# Tuning a minibinder against a Bacillota site-specific integrase

The target is a site-specific integrase from Bacillota, possibly just one domain of it. The site is a mostly helical surface mixing hydrophobic and charged side chains.

Target: MRTRIYRVQLFIDYLDDYGITSLSSLTAQHLSEYTRTIAGYHKKSISAILTTLRSFLRFLYLNGYHEKDNR

Starting 91-residue minibinder: NELYALAGAAFHAMDTGSPEAMARVAELAERSGLSEMSRSVKEMMGLRVSSILDKPINEPENSEDDDDEEQRREVEQTARDLDELDRELRQ

In silico complex, binder last:
């Protein structure tokens, strides 16, 4: 629970250093570069970090777009 | 940076599933720019990144040397897949 939030916070820290504070500015390149920066982590940590990022981004995609009415 | 609050709200909503928690996620996501994301970011988040990040990077736990090299190869392949996606979507 809190560990997953911490992993996403590390990614957000990375984005903040890159000057990205809004989802409208986020690109696949940011994810690619972040993935390379964590390559030095322990193998289980890398897997857990990427799995957590997938869950976060997929959840936002599925639930953020539902806010708009389909009408 | 509102992204920190958004992350906390997202995981809280994943855990509880309450309508109020879901509404808070939607509110924070909109304030964080989700509704104004570029097409490349939308496709990135929705389908392509989830598929790319779903790849296993973890290998047998007790291997020492072989795991390091294979781990680097898997991580680089993941990064290359994201680079390719970014290049496709920047057009």
């Amino acid at each position: 629970m809190r560990t997953r939030i911490y992993r996403v916070q590390l990614f957000i820290d990375y984005l903040d250093d890159y000057g990205i504070t809004s989802l409208s500015s986020l690109t696949a390149q940011h994810l690619s570069e972040y993935t390379r920066t964590i390559a030095g982590y322990h193998k289980k940590s890398i897997s857990a970090i990427l799995t957590t990022l997938r869950s976060f981004l997929r959840f936002l995609y599925l639930n953020g777009y539902h806010e708009k009415d389909n009408r | 940076n509102e992204l920190y609050a958004l992350a906390g709200a997202a995981f809280h909503a994943m855990d509880t599933g309450s309508p109020e928690a879901m509404a808070r996620v939607a509110e924070l996501a909109e304030r964080s720019g989700l509704s104004e994301m570029s097409r490349s970011v939308k496709e990135m988040m929705g389908l392509r990144v989830s598929s790319i990040l779903d790849k296993p990077i973890n290998e047998p736990e007790n291997s020492e040397d072989d795991d390091d090299e294979e781990q680097r190869r898997e991580v680089e392949q993941t990064a290359r897949d994201l680079d390719e996606l970014d290049r496709e979507l920047r057009q």

All structures and binding changes here are computed, not measured, and reflect how a model judges each variant's interface.

## Round 1: Y4K/E61Y

Computed binding drops sharply. Binder Y4 lies against target Q9 and I12 and hydrogen-bonds to target D13, while binder E61 has no regular partner. The variant cannot be placed reliably, though losing the ring is a plausible cause.

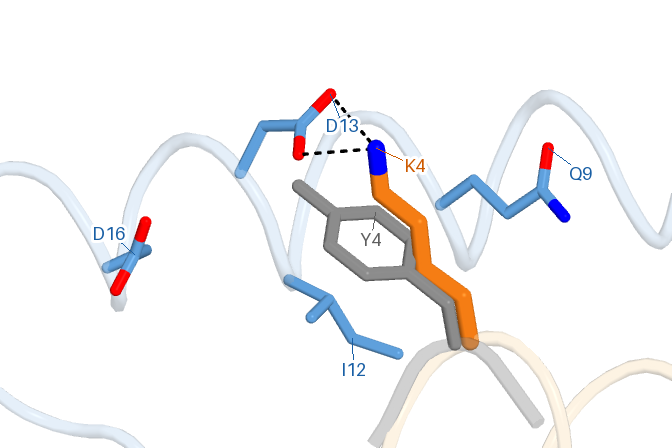
Y4K near target Q9, I12, D13 and D16, with the old side chain gray, the new one orange and target residues blue. Dashes in these pictures mark polar contacts in a single prediction; some don't hold up in repeat predictions, and the text doesn't count them.

## Round 2: F11L/L53E

The calculation strongly disfavors this pair, and no dependable pose emerges. Binder F11 sits among target R4, I5, V8, T52 and F56; binder L53 meets target L50, L53 and R54. A smaller side chain or a charge beside leucines could each hurt.

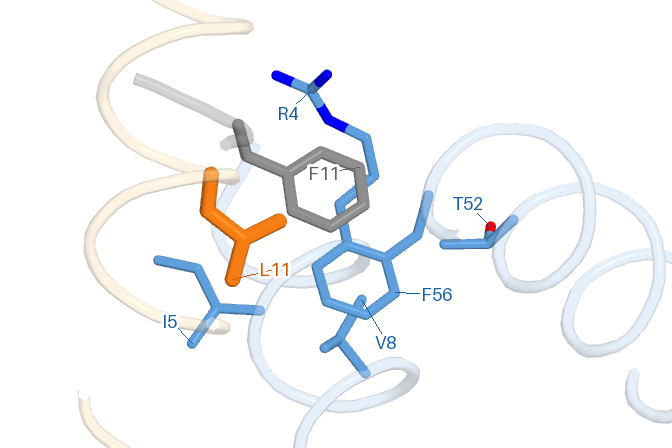
F11L with target R4, I5, V8, T52 and F56.

## Round 3: A7S/K42D

This combination is computed to be very unfavorable. It puts a hydroxyl where binder A7 touches hydrophobic target V8 and F56, and reverses a charge beside target Y65. With the pose uncertain, neither can be singled out.

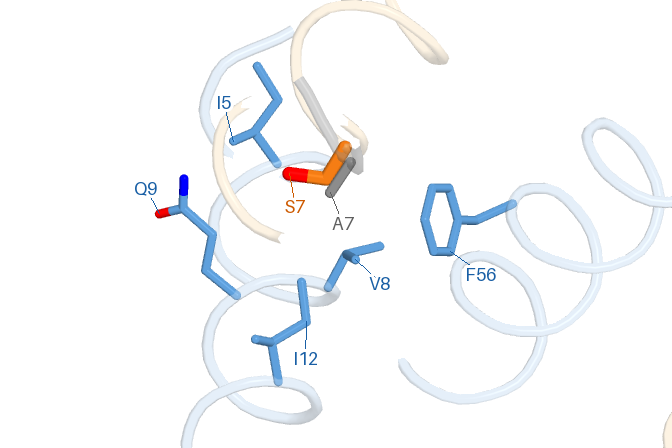
A7S with target I5, V8, Q9, I12 and F56.

## Round 4: A13N/R90G

Computed binding falls steeply, leaving no trustworthy pose. Binder A13 rests on target F59, where polar asparagine may fit poorly, and glycine cannot make binder R90's hydrogen bond to target Q29.

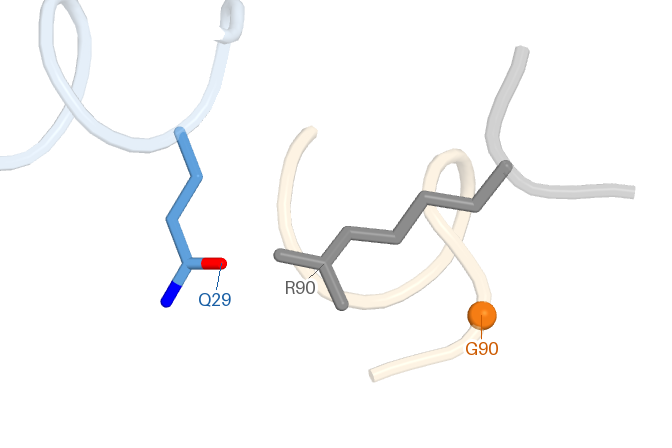
R90G, overlaid on the earlier design's pose, with target Q29.

## Round 5: Y4L/L53F

The calculation disfavors these changes. Leucine cannot supply binder Y4's hydrogen bond to target D13, while phenylalanine adds bulk near target L50 and R54. The placement is too uncertain to separate their effects.

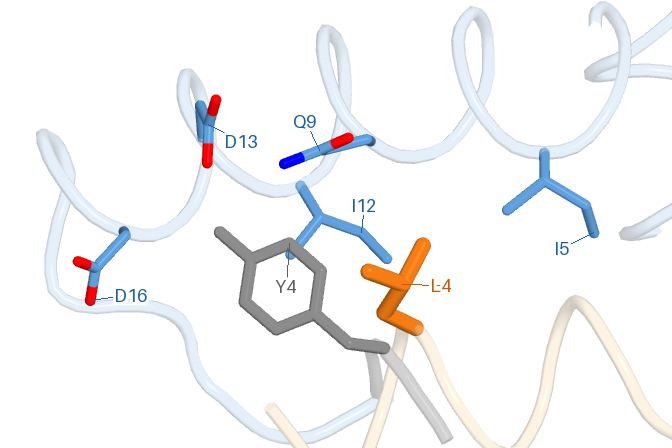
Y4L with target I5, Q9, I12, D13 and D16.

## Round 6: M44R/S50A

Computed binding goes up, making this the working design. Binder position 44 lets go of target T27 and A28, but A50 in helix 3 settles against target R54 and R58, which serine only grazed. Binder L34, M37 and M45 also gain target Y61. Closer packing may explain the gain, though either change could be responsible.

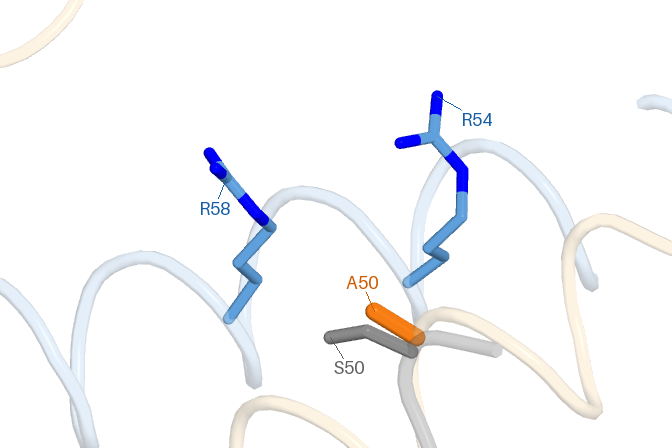
S50A with target R54 and R58.

## Round 7: E30F/L53S

This pair is heavily disfavored by the calculation and has no reliable pose. Binder E30 has no lasting target contact, so suspicion falls on serine, which offers little to cover target L53 and R54.

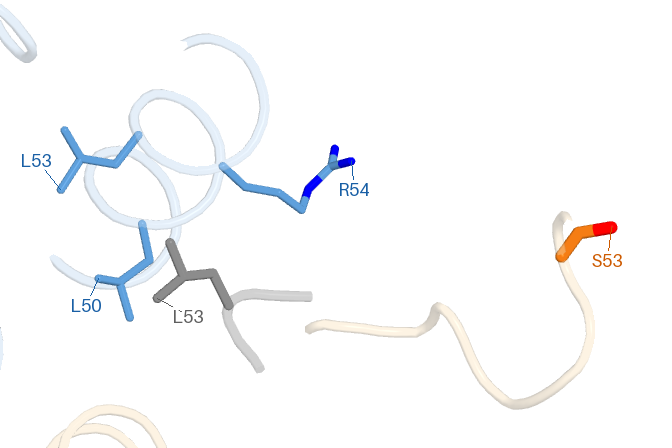
L53S, overlaid on the earlier design's pose, with target L50, L53 and R54.

## Round 8: L34E/V75I

Computed binding goes far down. Glutamate brings charge to the binder loop touching target L23 and Y61, and isoleucine might crowd target T35, A39 and I46. Without a credible pose, both remain guesses.

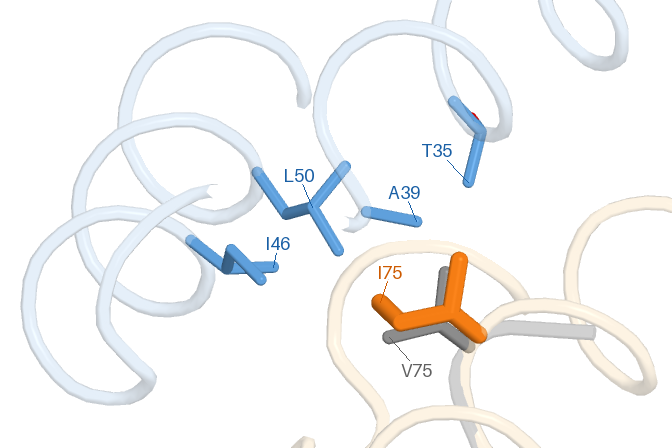
V75I with target T35, A39, I46 and L50.

## Round 9: A7P

The calculation favors proline, which joins the working design. In binder helix 1, A7 now reaches only target F56; P7 adds target I5, V8 and I12. Proline often disrupts helices, but near this helix's start its nonpolar ring seems to fill a hydrophobic hollow.

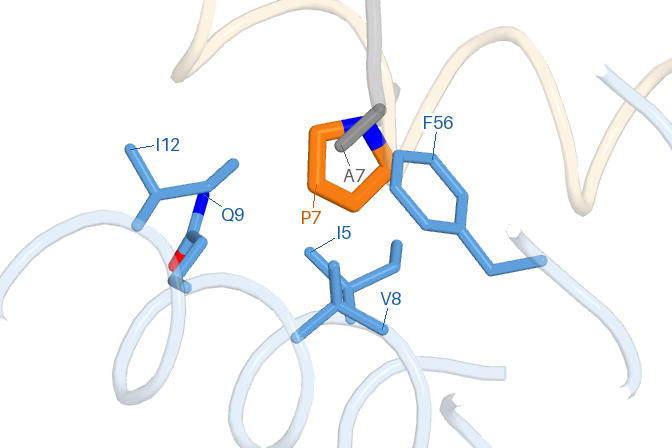
A7P with target I5, V8, Q9, I12 and F56.

## Round 10: L3S

This change is computed to be highly unfavorable. Binder L3 nestles against target I12, T21 and L23, whereas serine only skims the area. The pose shifts and binder S32 loses its backbone hydrogen bonds to target S22 and L23, suggesting that leucine anchors this region.

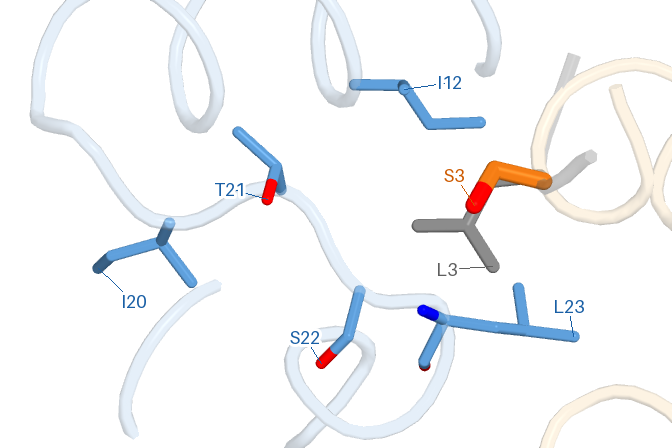
L3S with target I12, I20, T21, S22 and L23.

## Round 11: P7A/L85F

Computed binding drops a long way. Returning to alanine gives up target I5, V8 and I12, and binder F85 fails to keep leucine's contact with target A28. The reversal agrees with round 9, but both changes may contribute.

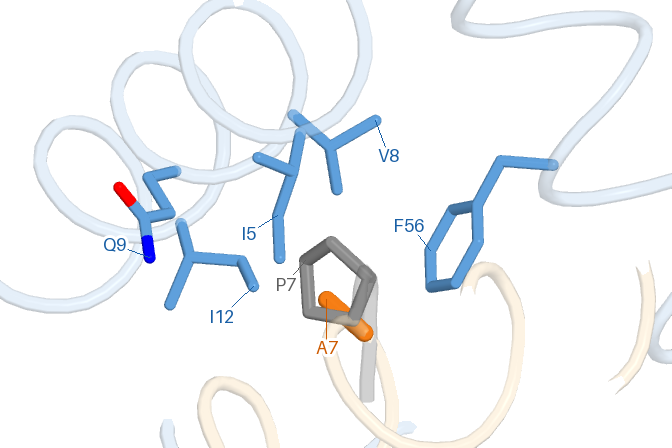
P7A with target I5, V8, Q9, I12 and F56.

## Round 12: Y4D/N58D

The calculation comes out strongly against both aspartates together. Binder D4 replaces tyrosine's packing and hydrogen bonds with a negative charge close to target D13, probably causing repulsion. Binder position 58 also loses its hydrogen bond to target S47.

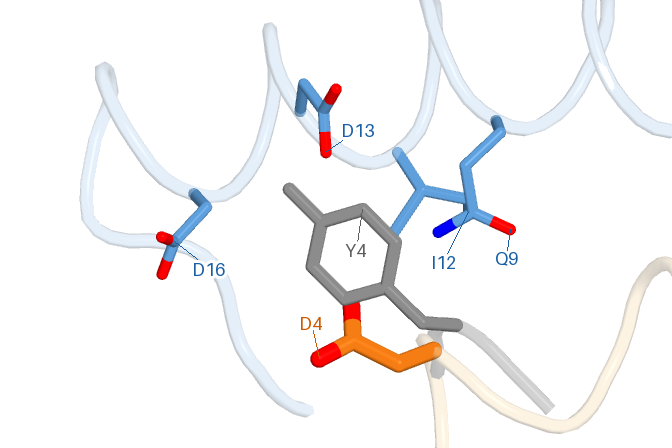
Y4D with target Q9, I12, D13 and D16.

## Round 13: Y4R/D15E

Computed binding goes down. Binder R4 forms a salt bridge with target D13 but loses tyrosine's contact with target I12. Binder E15 keeps the salt bridge to target R4 and adds target M1. Complementary charge may not compensate for the ring, although position 4 never changes alone.

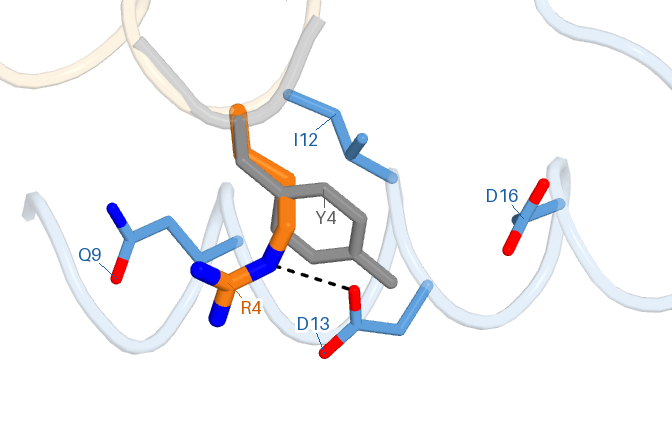
Y4R with target Q9, I12, D13 and D16.

## Round 14: P56L/Q71N

This pair is computed to be favorable and is carried forward. Binder P56 has no consistent partner, while leucine reaches target I46 and L50 and may also steady helix 3. The shorter binder N71 gives up glutamine's hydrogen bonds to the backbone of target A39, Y41 and K43. New hydrophobic contact plausibly outweighs that loss.

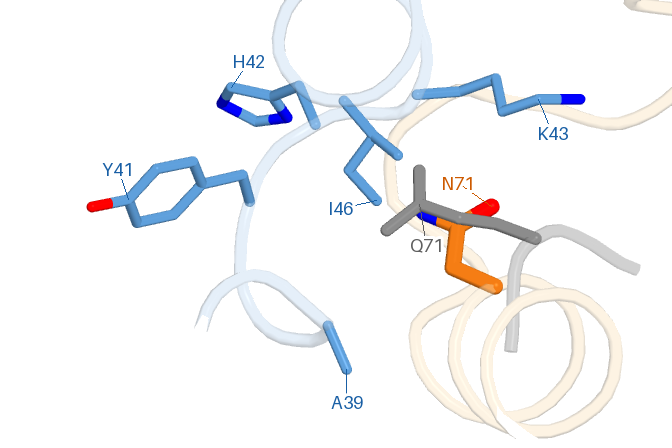
Q71N with target A39, Y41, H42, K43 and I46.

## Round 15: L82Y

Tyrosine is strongly disfavored by the calculation. It touches target L31 and S32 from binder helix 4, just as leucine does. Binder L6 loses target L23 and binder L34 loses target G64, but the contacts hardly explain so large a drop.

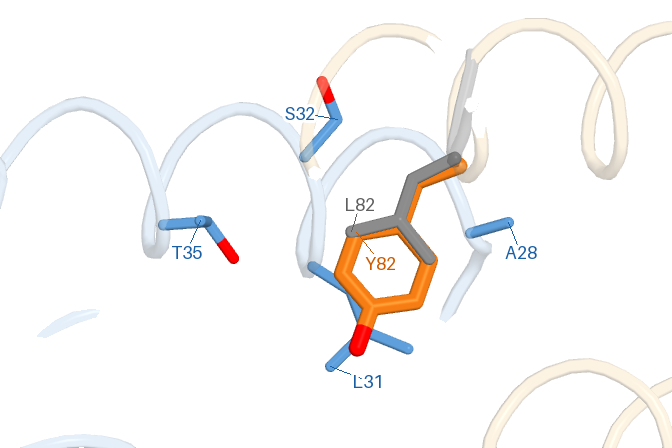
L82Y with target A28, L31, S32 and T35.

## Round 16: L53F/P60A

Computed binding rises, and the working design takes both changes. Binder F53 keeps target L50 and R54 and adds target L53. Binder A60 closes in on target K43, which also gains a hydrogen bond from binder S63 and a salt bridge from binder E70. Round 5's decline may therefore reflect Y4L or the earlier background rather than L53F itself.

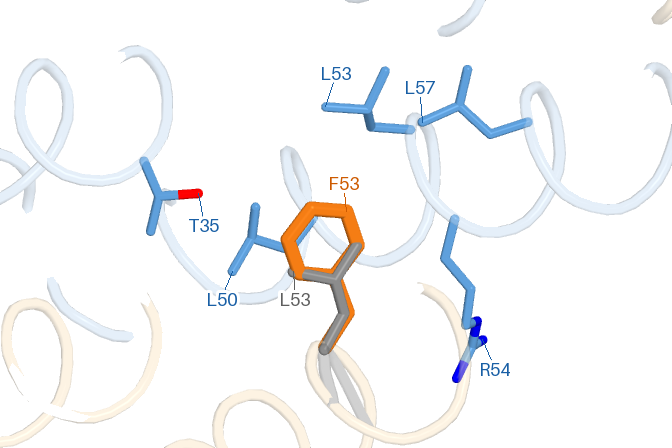
L53F with target T35, L50, L53, R54 and L57.

## Round 17: L3Y

The calculation disfavors this change. Tyrosine retains target I12, T21 and L23 and hydrogen-bonds to target I20's backbone, but binder N1 loses target D16 and T21, and binder L6 loses target L23. The larger ring may push its neighbors away.

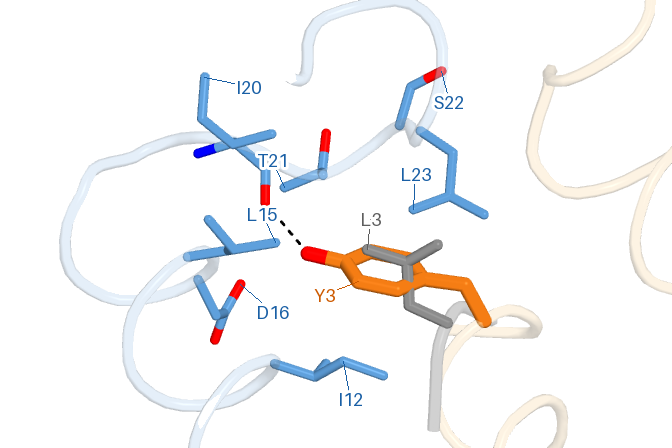
L3Y with target I12, L15, D16, I20, T21, S22 and L23.

## Round 18: S32E

Computed binding is essentially unchanged, so serine stays. Both residues touch target L23 and hydrogen-bond to target S22 and L23 through the binder's backbone, which probably makes the side chain less important.

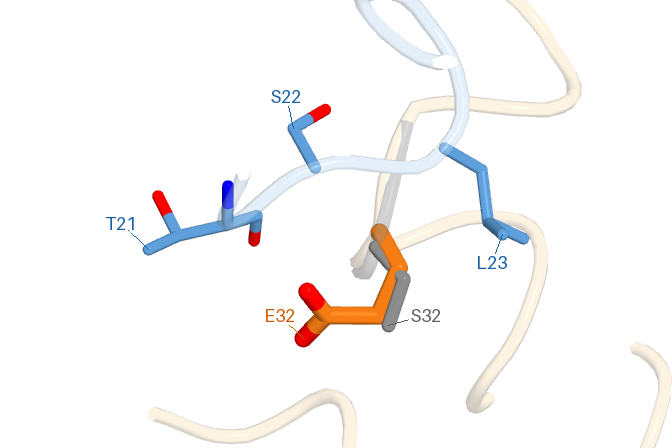
S32E with target T21, S22 and L23.

## The resulting design

The best design comes from round 16 and carries A7P/M44R/S50A/L53F/P56L/P60A/Q71N. Its interface is predicted with confidence, and its computed binding is far above the start's.

Final sequence: NELYALPGAAFHAMDTGSPEAMARVAELAERSGLSEMSRSVKERMGLRVASIFDKLINEAENSEDDDDEENRREVEQTARDLDELDRELRQ

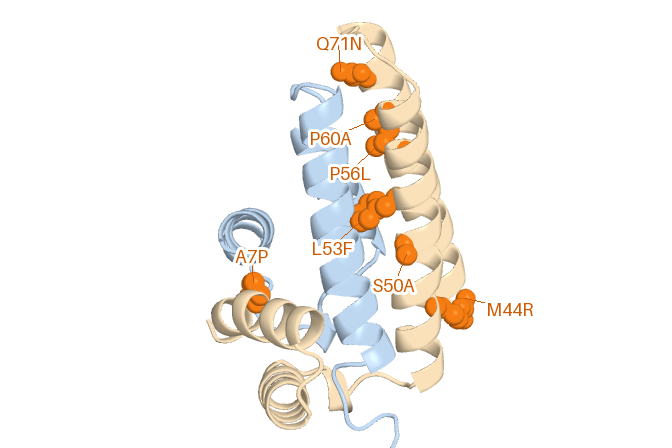
The final complex, with the target pale blue, the binder pale orange and side chains that differ from the start as orange spheres.

## What this target wants

The predictions favor well-fitted nonpolar side chains on two patches. Around target V8, I12, L23 and F56, binder helix 1 does best with leucine at 3, proline at 7 and, on evidence from paired changes, tyrosine at 4 and phenylalanine at 11. Around target I46, L50, L53 and R54, the favored binder has a small A50 and larger hydrophobic F53 and L56, each introduced alongside another change.

Polar contacts complete the modelled interface: binder Y4 hydrogen-bonds to target D13, binder position 32 bonds through its backbone, and acidic binder residues pair with target R4, R36, K43 and R54.

The predictions argue against serine or tyrosine at binder position 3 and tyrosine at 82. More tentatively, they disfavor polar replacements at binder positions 7, 13, 34 and 53, and negative charge beside target D13.